The target is the methylated-DNA-[protein]-cysteine S-methyltransferase DNA binding domain-containing protein, from bacteria.

Target sequence: MNDFFEQVYAIVGKIPYGKVVSYGEISWMLGRPRSAREVGRAMRFCPEKLPCHRVVRADGSITGDSHAEVRKILLENEGITFLPGGRVDMKTHRWSG

Starting minibinder sequence: DEEEILKLIEEYEKELLKKFGKVFKKKIEKVFKFIKEQIEKYLEEQDEKAVRKLLRKIMKRLRKFFKKKQRKYLRRKRRQ

Backbone model:
Amino acid sequence: MNDFFEQVYAIVGKIPYGKVVSYGEISWMLGRPRSAREVGRAMRFCPEKLPCHRVVRADGSITGDSHAEVRKILLENEGITFLPGGRVDMKTHRWSG
Amino acid sequence: DEEEILKLIEEYEKELLKKFGKVFKKKIEKVFKFIKEQIEKYLEEQDEKAVRKLLRKIMKRLRKFFKKKQRKYLRRKRRQ
């Protein structure tokens, strides 16, 4: 068990319905602004009961095969809008913590 | 009813496994595990009618996704 990973998951659990946050924003919230890659690594093991789908890339893109398709629908169901080209409208839906 | 929603998810998974499972069995199983876990959370907060609508949207997207993926796979095999 990694203490940094647990800190990431604590933040993920707080992301409100209808809001998104980037990996880099999570690293900044933890006081470790250069740790976005480590946040991404933590998200590989994100507990399924947490709203892991609300963590996206800084440009609003969501990658990952069939899981990405499901995540886009879940976000859309929460009222999140997408820009032309399929990226989340980060300006509108970003959670500032 | 949560039990009926979970049964519906299982029937949707069976549909995709029948159509695409020869090549994509593990991918289908993994994404349906994810769907089941997400839908259980939504059932706690939203009514059954809204959750059924969400599931229909997910299935429409997944049918298109796996159909495209299978077509791409078959085109590649024909070139060999």

Every structure and binding outcome here comes from a computer prediction, and none has been measured in an experiment.

The first mutant makes the edit V31A in the starting design, which serves as the baseline until something outranks it. V31, on the binder's first helix, rests against target S66 and H67. If the binder carried V31A, would its predicted binding get stronger?

Result: No, it is predicted to weaken. Alanine only grazes S66 and H67. Binder K27 gains a backbone hydrogen bond to target S66, but binder L54, I58 and R61 lose their packing against target L74, V70 and E69, respectively. Valine's branched side chain probably fills space that helps seat both helices. V31 stays.

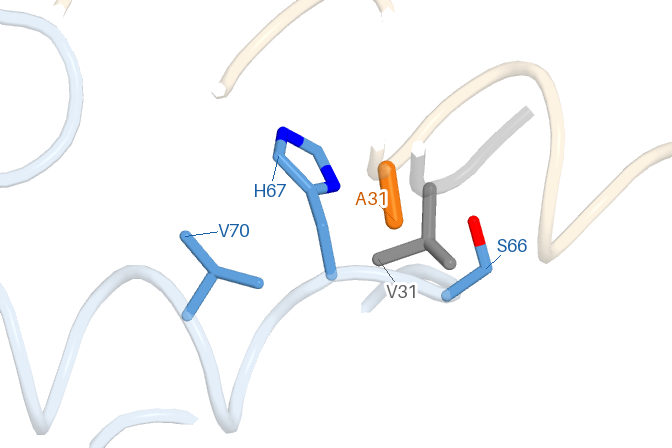
V31A beside target S66, H67 and V70, with the old side chain in gray, the new one in orange and target residues in blue. These views use one predicted model apiece and draw its polar contacts as dashes; the discussion ignores those that don't recur across predictions.

F65, on the binder's second helix, lies against target D65, S66 and E69. The edit F65M trades its ring for a flexible nonpolar chain. Is the effect on predicted affinity positive, negative, or null?

Result: Negative. Methionine keeps only the contact with S66. Binder Y42 adds contacts with target L74 and E78, but binder V31, R61 and F66 lose their packing against target H67, E69 and S66, respectively. A flat ring may cover this polar patch better than a thin chain does. The edit is dropped.

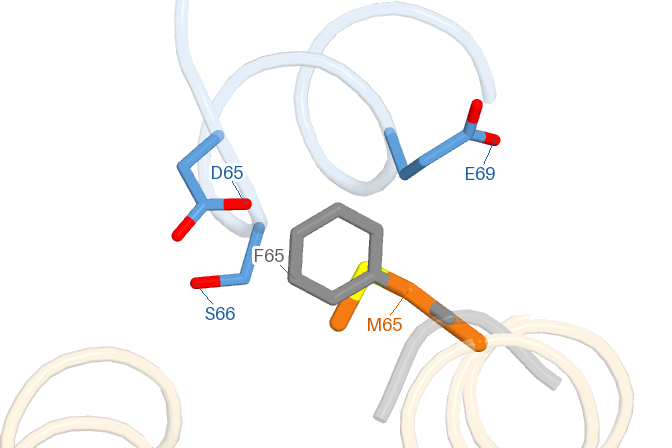
F65M with target D65, S66 and E69.

Q38, on the binder's first helix, touches target L74. Q38E keeps nearly the same shape and adds a negative charge. Would the binder be expected to bind better or worse after Q38E?

Result: Neither, it should be similar. Glutamate touches L74 as glutamine does, which suggests that this contact depends on the carbon stem they share more than on the polar tip. The baseline keeps Q38.

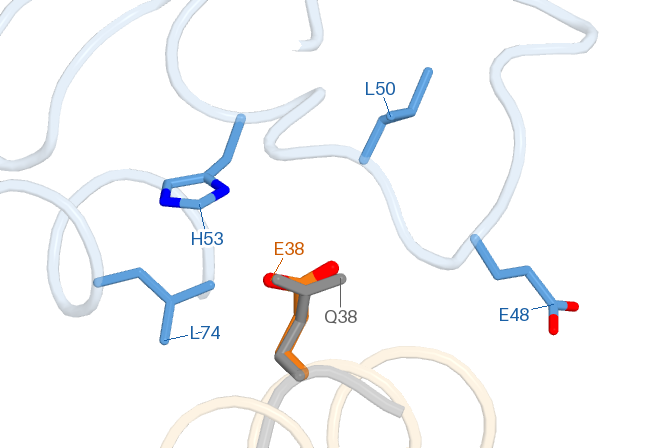
Q38E among target E48, L50, H53 and L74.

I58, on the binder's second helix, sits against V70 and I73, nonpolar residues on a target helix. I58Y puts an aromatic ring with a hydroxyl there. Is the target predicted to be bound less tightly after I58Y?

Result: Yes, far less tightly. The mutant cannot be placed on the target with confidence, so there are no new contacts to interpret. Tyrosine is plausibly too bulky for a space that suits isoleucine. I58 is retained.

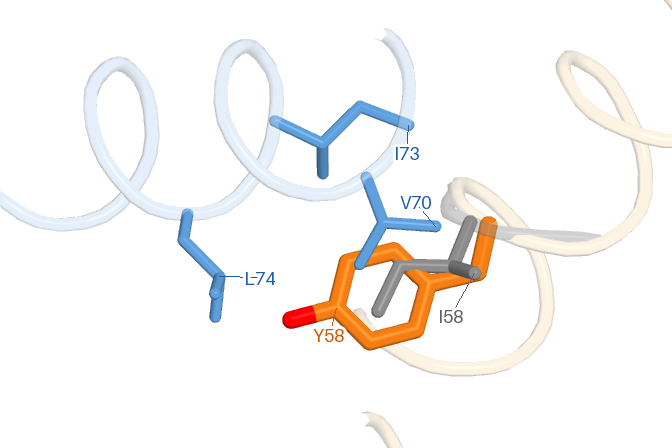
I58Y with target V70, I73 and L74.

The edit F65A replaces the binder ring that lies across target D65, S66 and E69 with a much smaller side chain. After F65A, how well is this binder predicted to bind?

Result: Probably less well than before. Alanine makes only a glancing contact with target E69, and binder L54 comes away from target L74. Together with the methionine mutant, this suggests that nonpolar character is insufficient here and that the breadth of a ring matters. The baseline is unchanged.

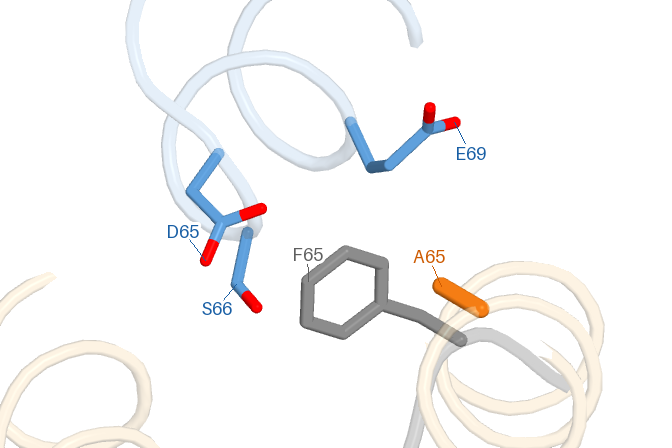
F65A with target D65, S66 and E69.

I35, on the binder's first helix, contacts target V70. I35V shortens the side chain by a carbon while keeping its branch. If the binder carried I35V, would its modelled binding get stronger?

Result: Yes, it is predicted to get stronger. Valine still meets V70, and no other contact changes, so the contacts do not explain the gain. The smaller side chain may simply fit more comfortably. I35V is carried into the new baseline.

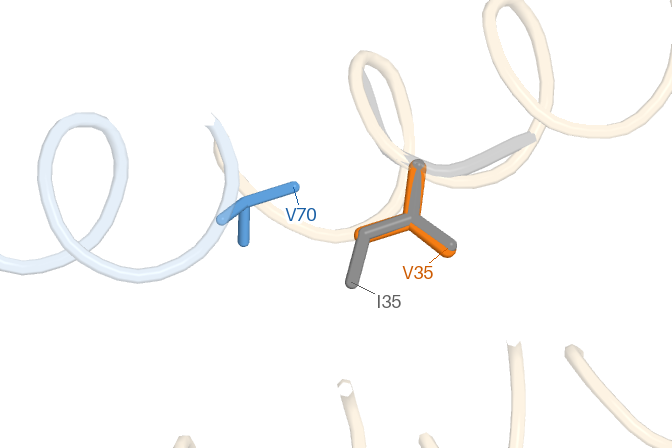
I35V next to target V70.

K30, on the binder's first helix, just brushes target H67. K30R keeps the positive charge but spreads it over a broader group. Is the effect of K30R on computed affinity positive, negative, or null?

Result: Null. Arginine makes the same marginal contact with H67. The position seems too peripheral for the choice between these basic residues to matter, and the baseline keeps K30.

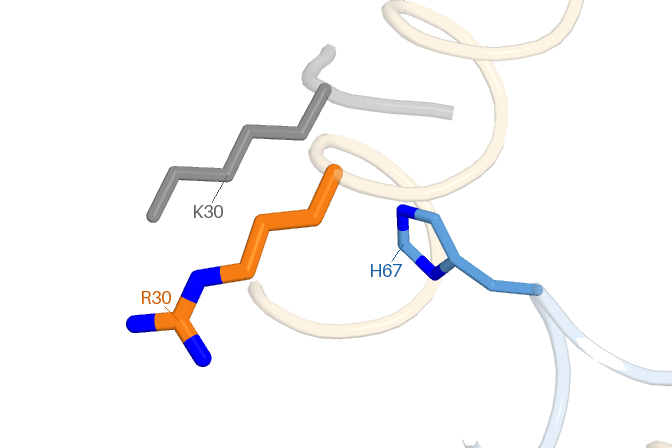
K30R next to target H67.

Q46, in the loop between the binder's helices, forms a hydrogen bond with target Y17. Q46H exchanges its amide for an imidazole ring. Would the binder be predicted to bind better or worse after Q46H?

Result: Better. The hydrogen bond disappears, and histidine finds no lasting contact with the target, so the contacts leave the improvement unexplained. An effect on the shape of the loop is possible, though only a guess. The baseline becomes I35V+Q46H.

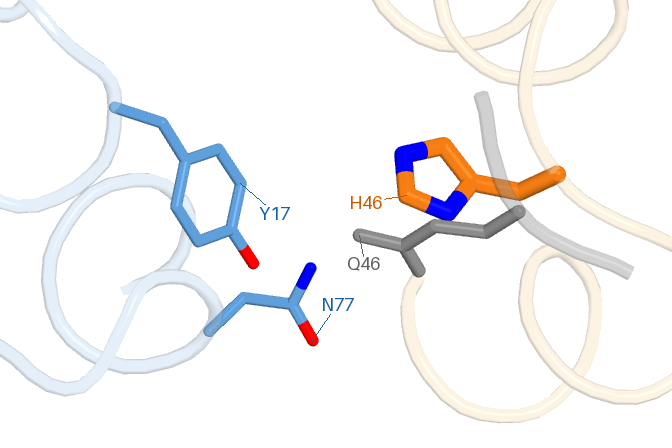
Q46H with target Y17 and N77.

The edit F65H puts a smaller, polar ring where the binder's phenylalanine meets target D65, S66 and E69. Will the target be bound less tightly after F65H, according to the prediction?

Result: No, more tightly. Histidine keeps the packing against D65, S66 and E69 and adds a hydrogen bond to S66, although binder F66 loses its contact with that serine. Unlike methionine or alanine, histidine preserves a flat ring, and its nitrogens probably suit these polar neighbours better than a pure hydrocarbon does. The baseline is now I35V+Q46H+F65H.

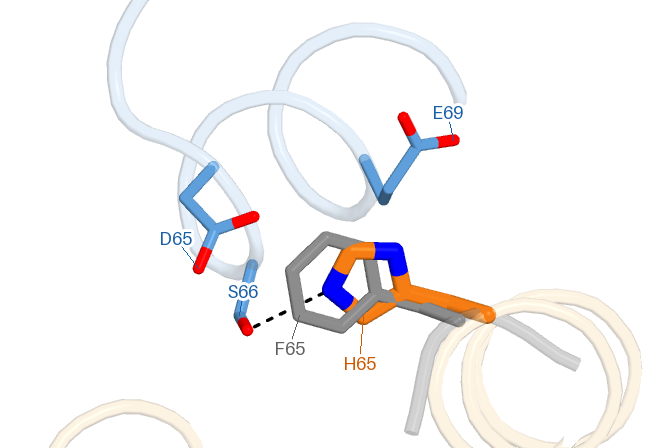
F65H with target D65, S66 and E69.

F34, on the binder's first helix, nestles against target H67, V70 and R71 in the baseline. F34Y adds a hydroxyl to its ring. After F34Y, how well is this binder expected to bind?

Result: Probably about as well as before. Tyrosine keeps those contacts and also reaches target L74. The shared ring likely does the work, with the hydroxyl tolerated but adding little. F34 stays.

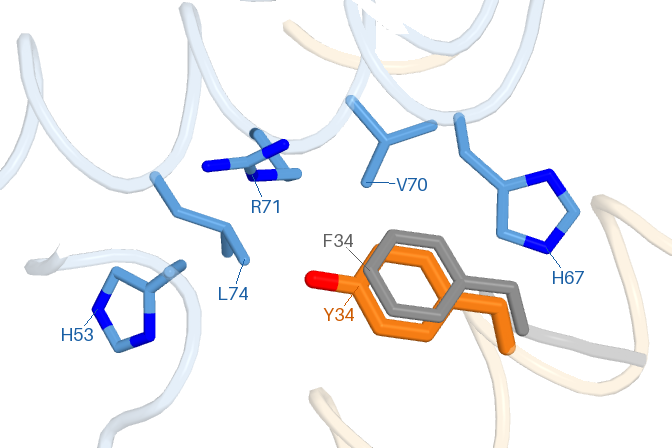
F34Y among target H53, H67, V70, R71 and L74.

K27, on the binder's first helix, forms a salt bridge with target D65. K27E reverses its charge. If the binder carried K27E, would its predicted binding get stronger?

Result: No, it is expected to stay about the same. Glutamate sits near the like charge of target D65, but it packs against target S66 and hydrogen bonds to that residue's side chain and backbone. Binder F66 and K69 gain packing against target S66 and D65, respectively, while binder H65 loses its hydrogen bond to the serine. These gains and losses may roughly cancel. The baseline retains K27.

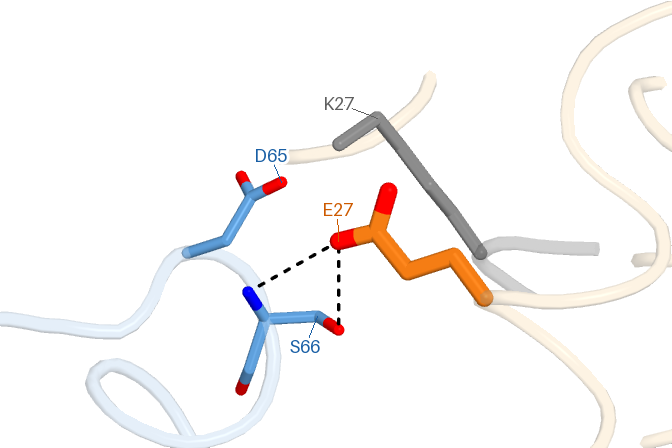
K27E with target D65 and S66.

E2, near the beginning of the binder's first helix, has no persistent contact with the target. E2K turns it from acidic to basic. Is the effect on predicted affinity positive, negative, or null?

Result: Null. Lysine does not engage the target either, and the charge is probably too distant to matter. The edit is not adopted.

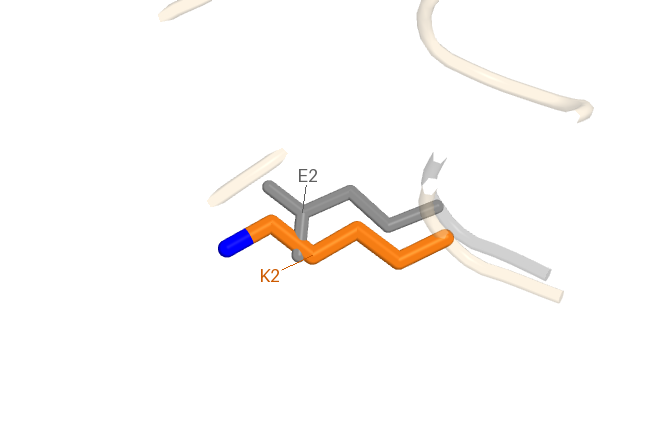
E2K, with no target residue near enough to be drawn.

Y42, near the end of the binder's first helix, leans on target L74 and hydrogen bonds to target E78. Y42E substitutes a shorter, acidic side chain. Would the binder be expected to bind better or worse after Y42E?

Result: Neither, it should be similar. Glutamate gives up those interactions and only skims target N77. The contacts do not show why this costs so little, but they illustrate that a modelled hydrogen bond need not be an important one. Y42 remains in the baseline.

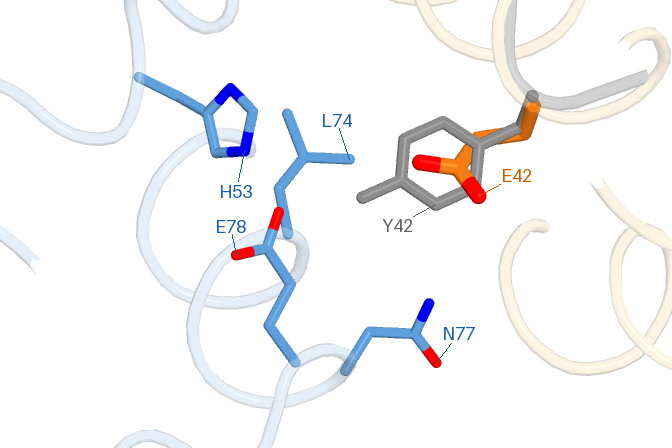
Y42E among target H53, L74, N77 and E78.

Binder V35 rests against target V70. The edit V35R introduces a long, positively charged side chain at this spot on the first helix. Is the target predicted to be bound less tightly after V35R?

Result: Yes, much less tightly. Arginine still touches V70, but binder F34 loses target V70 and R71, and binder V31 loses target H67. Its bulk probably disturbs the neighbouring packing, and a charge is costly to bury against a nonpolar surface. With valine ahead of isoleucine and arginine far behind valine, the position appears to favor a compact hydrophobic residue. V35 is kept.

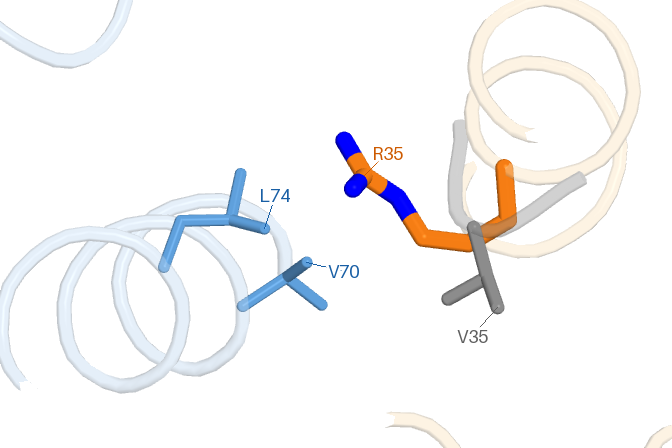
V35R with target V70 and L74.

L16, on the binder's first helix, makes no sustained contact with the target. L16V makes it smaller and moves its branch closer to the backbone. After L16V, how well is this binder predicted to bind?

Result: Probably about as well as before. Valine also stays clear of the target. It is generally less suited to helices than leucine, but any such cost does not show in this outcome. The baseline keeps L16.

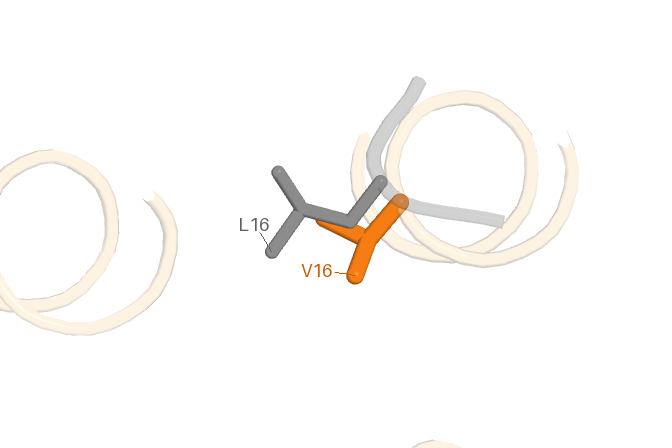
L16V, with no target residue close enough to appear.

R61, on the binder's second helix, lies along target E69 and I73 and forms salt bridges with target E69 and E76. R61L makes it shorter and nonpolar. If the binder carried R61L, would its computed binding get stronger?

Result: No, it is predicted to weaken greatly. Leucine preserves the packing against E69 and I73 but cannot form the salt bridges. Target L74 also gains a contact with binder F34 and loses one with binder L54. Since the local packing survives, the missing charge pairing is the likeliest cause. R61 stays.

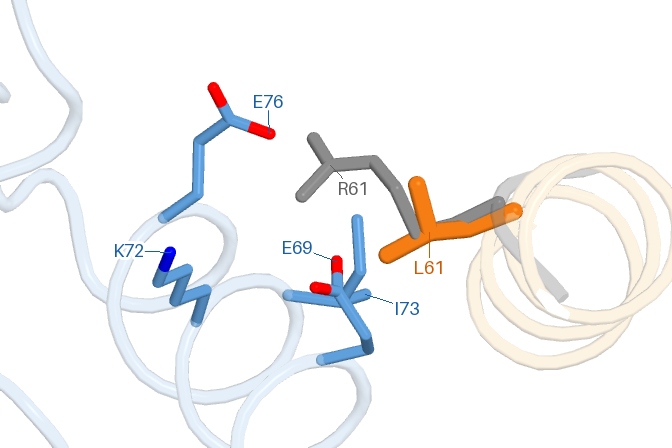
R61L with target E69, K72, I73 and E76.

Binder I58 still sits against target V70 and I73 in the baseline carrying I35V+Q46H+F65H. Is the effect of I58Y on predicted affinity in this setting positive, negative, or null?

Result: Strongly negative. This time tyrosine is placed against V70 and I73, but its surroundings shift. Binder L54 loses target L74, and binder Y42 switches its hydrogen bond from target E78 to N77. Binder K57 meets target I73, while binder R61 comes near the like charge of target K72. The large predicted loss in both backgrounds suggests that the ring crowds a closely fitted site. The edit is dropped.

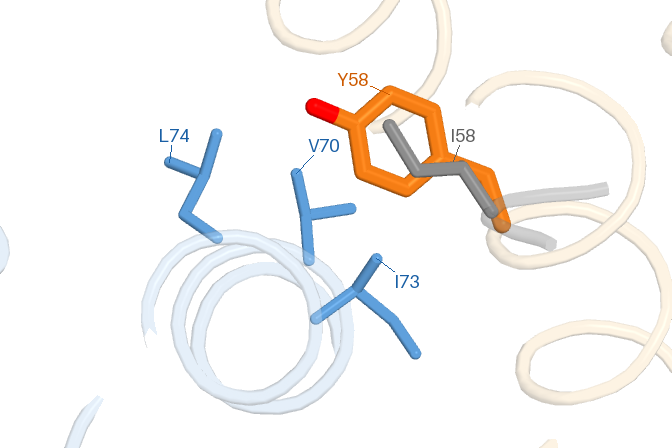
I58Y beside target V70, I73 and L74.

The best design overall is I35V+Q46H+F65H. It is predicted to bind far better than the starting design, and its interface is modelled with confidence.

Final sequence: DEEEILKLIEEYEKELLKKFGKVFKKKIEKVFKFVKEQIEKYLEEHDEKAVRKLLRKIMKRLRKHFKKKQRKYLRRKRRQ

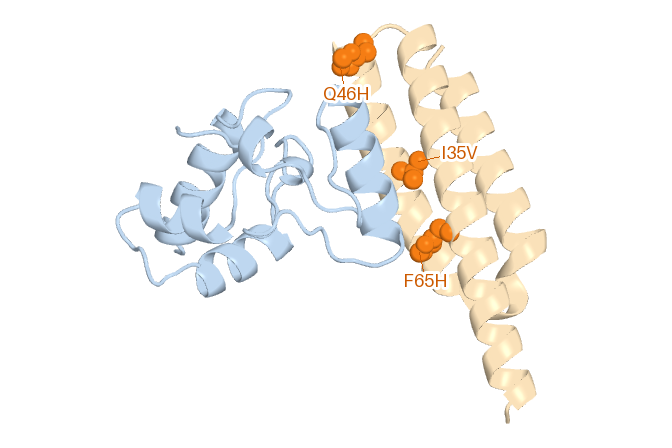
The whole final complex, with the target in pale blue, the binder in pale orange and the side chains changed by I35V+Q46H+F65H as orange spheres.

The predictions favor a binder whose two helices cover the target's nonpolar V70, I73 and L74 with closely fitted side chains. At binder position 31, valine does better than alanine. At 35, valine does better than isoleucine, and at 58, isoleucine does far better than tyrosine. Position 34 accepts either phenylalanine or tyrosine. Binder L54 and L62 complete this surface, though neither is tested by an edit.

Around that patch, the predictions favor polar partners: arginine at binder position 61 to pair with target E69 and E76, and a ring at binder position 65, with histidine the best of those tried, against target D65, S66 and E69. Histidine is also preferred to glutamine at binder loop position 46, for reasons the contacts do not reveal. Binder K41 hydrogen bonds to the backbone of target E48 and L50, and binder K69 pairs with target D65, but their importance is untested. Binder positions 2, 16, 27, 30, 38 and 42 each tolerate the edit tried there without a predicted gain.

The binder changes to avoid, according to the predictions, are shrinking position 31 to alanine, removing the ring at 65 and, above all, putting a long charged residue at 35, a bulky aromatic at 58 or a nonpolar residue in place of the arginine at 61.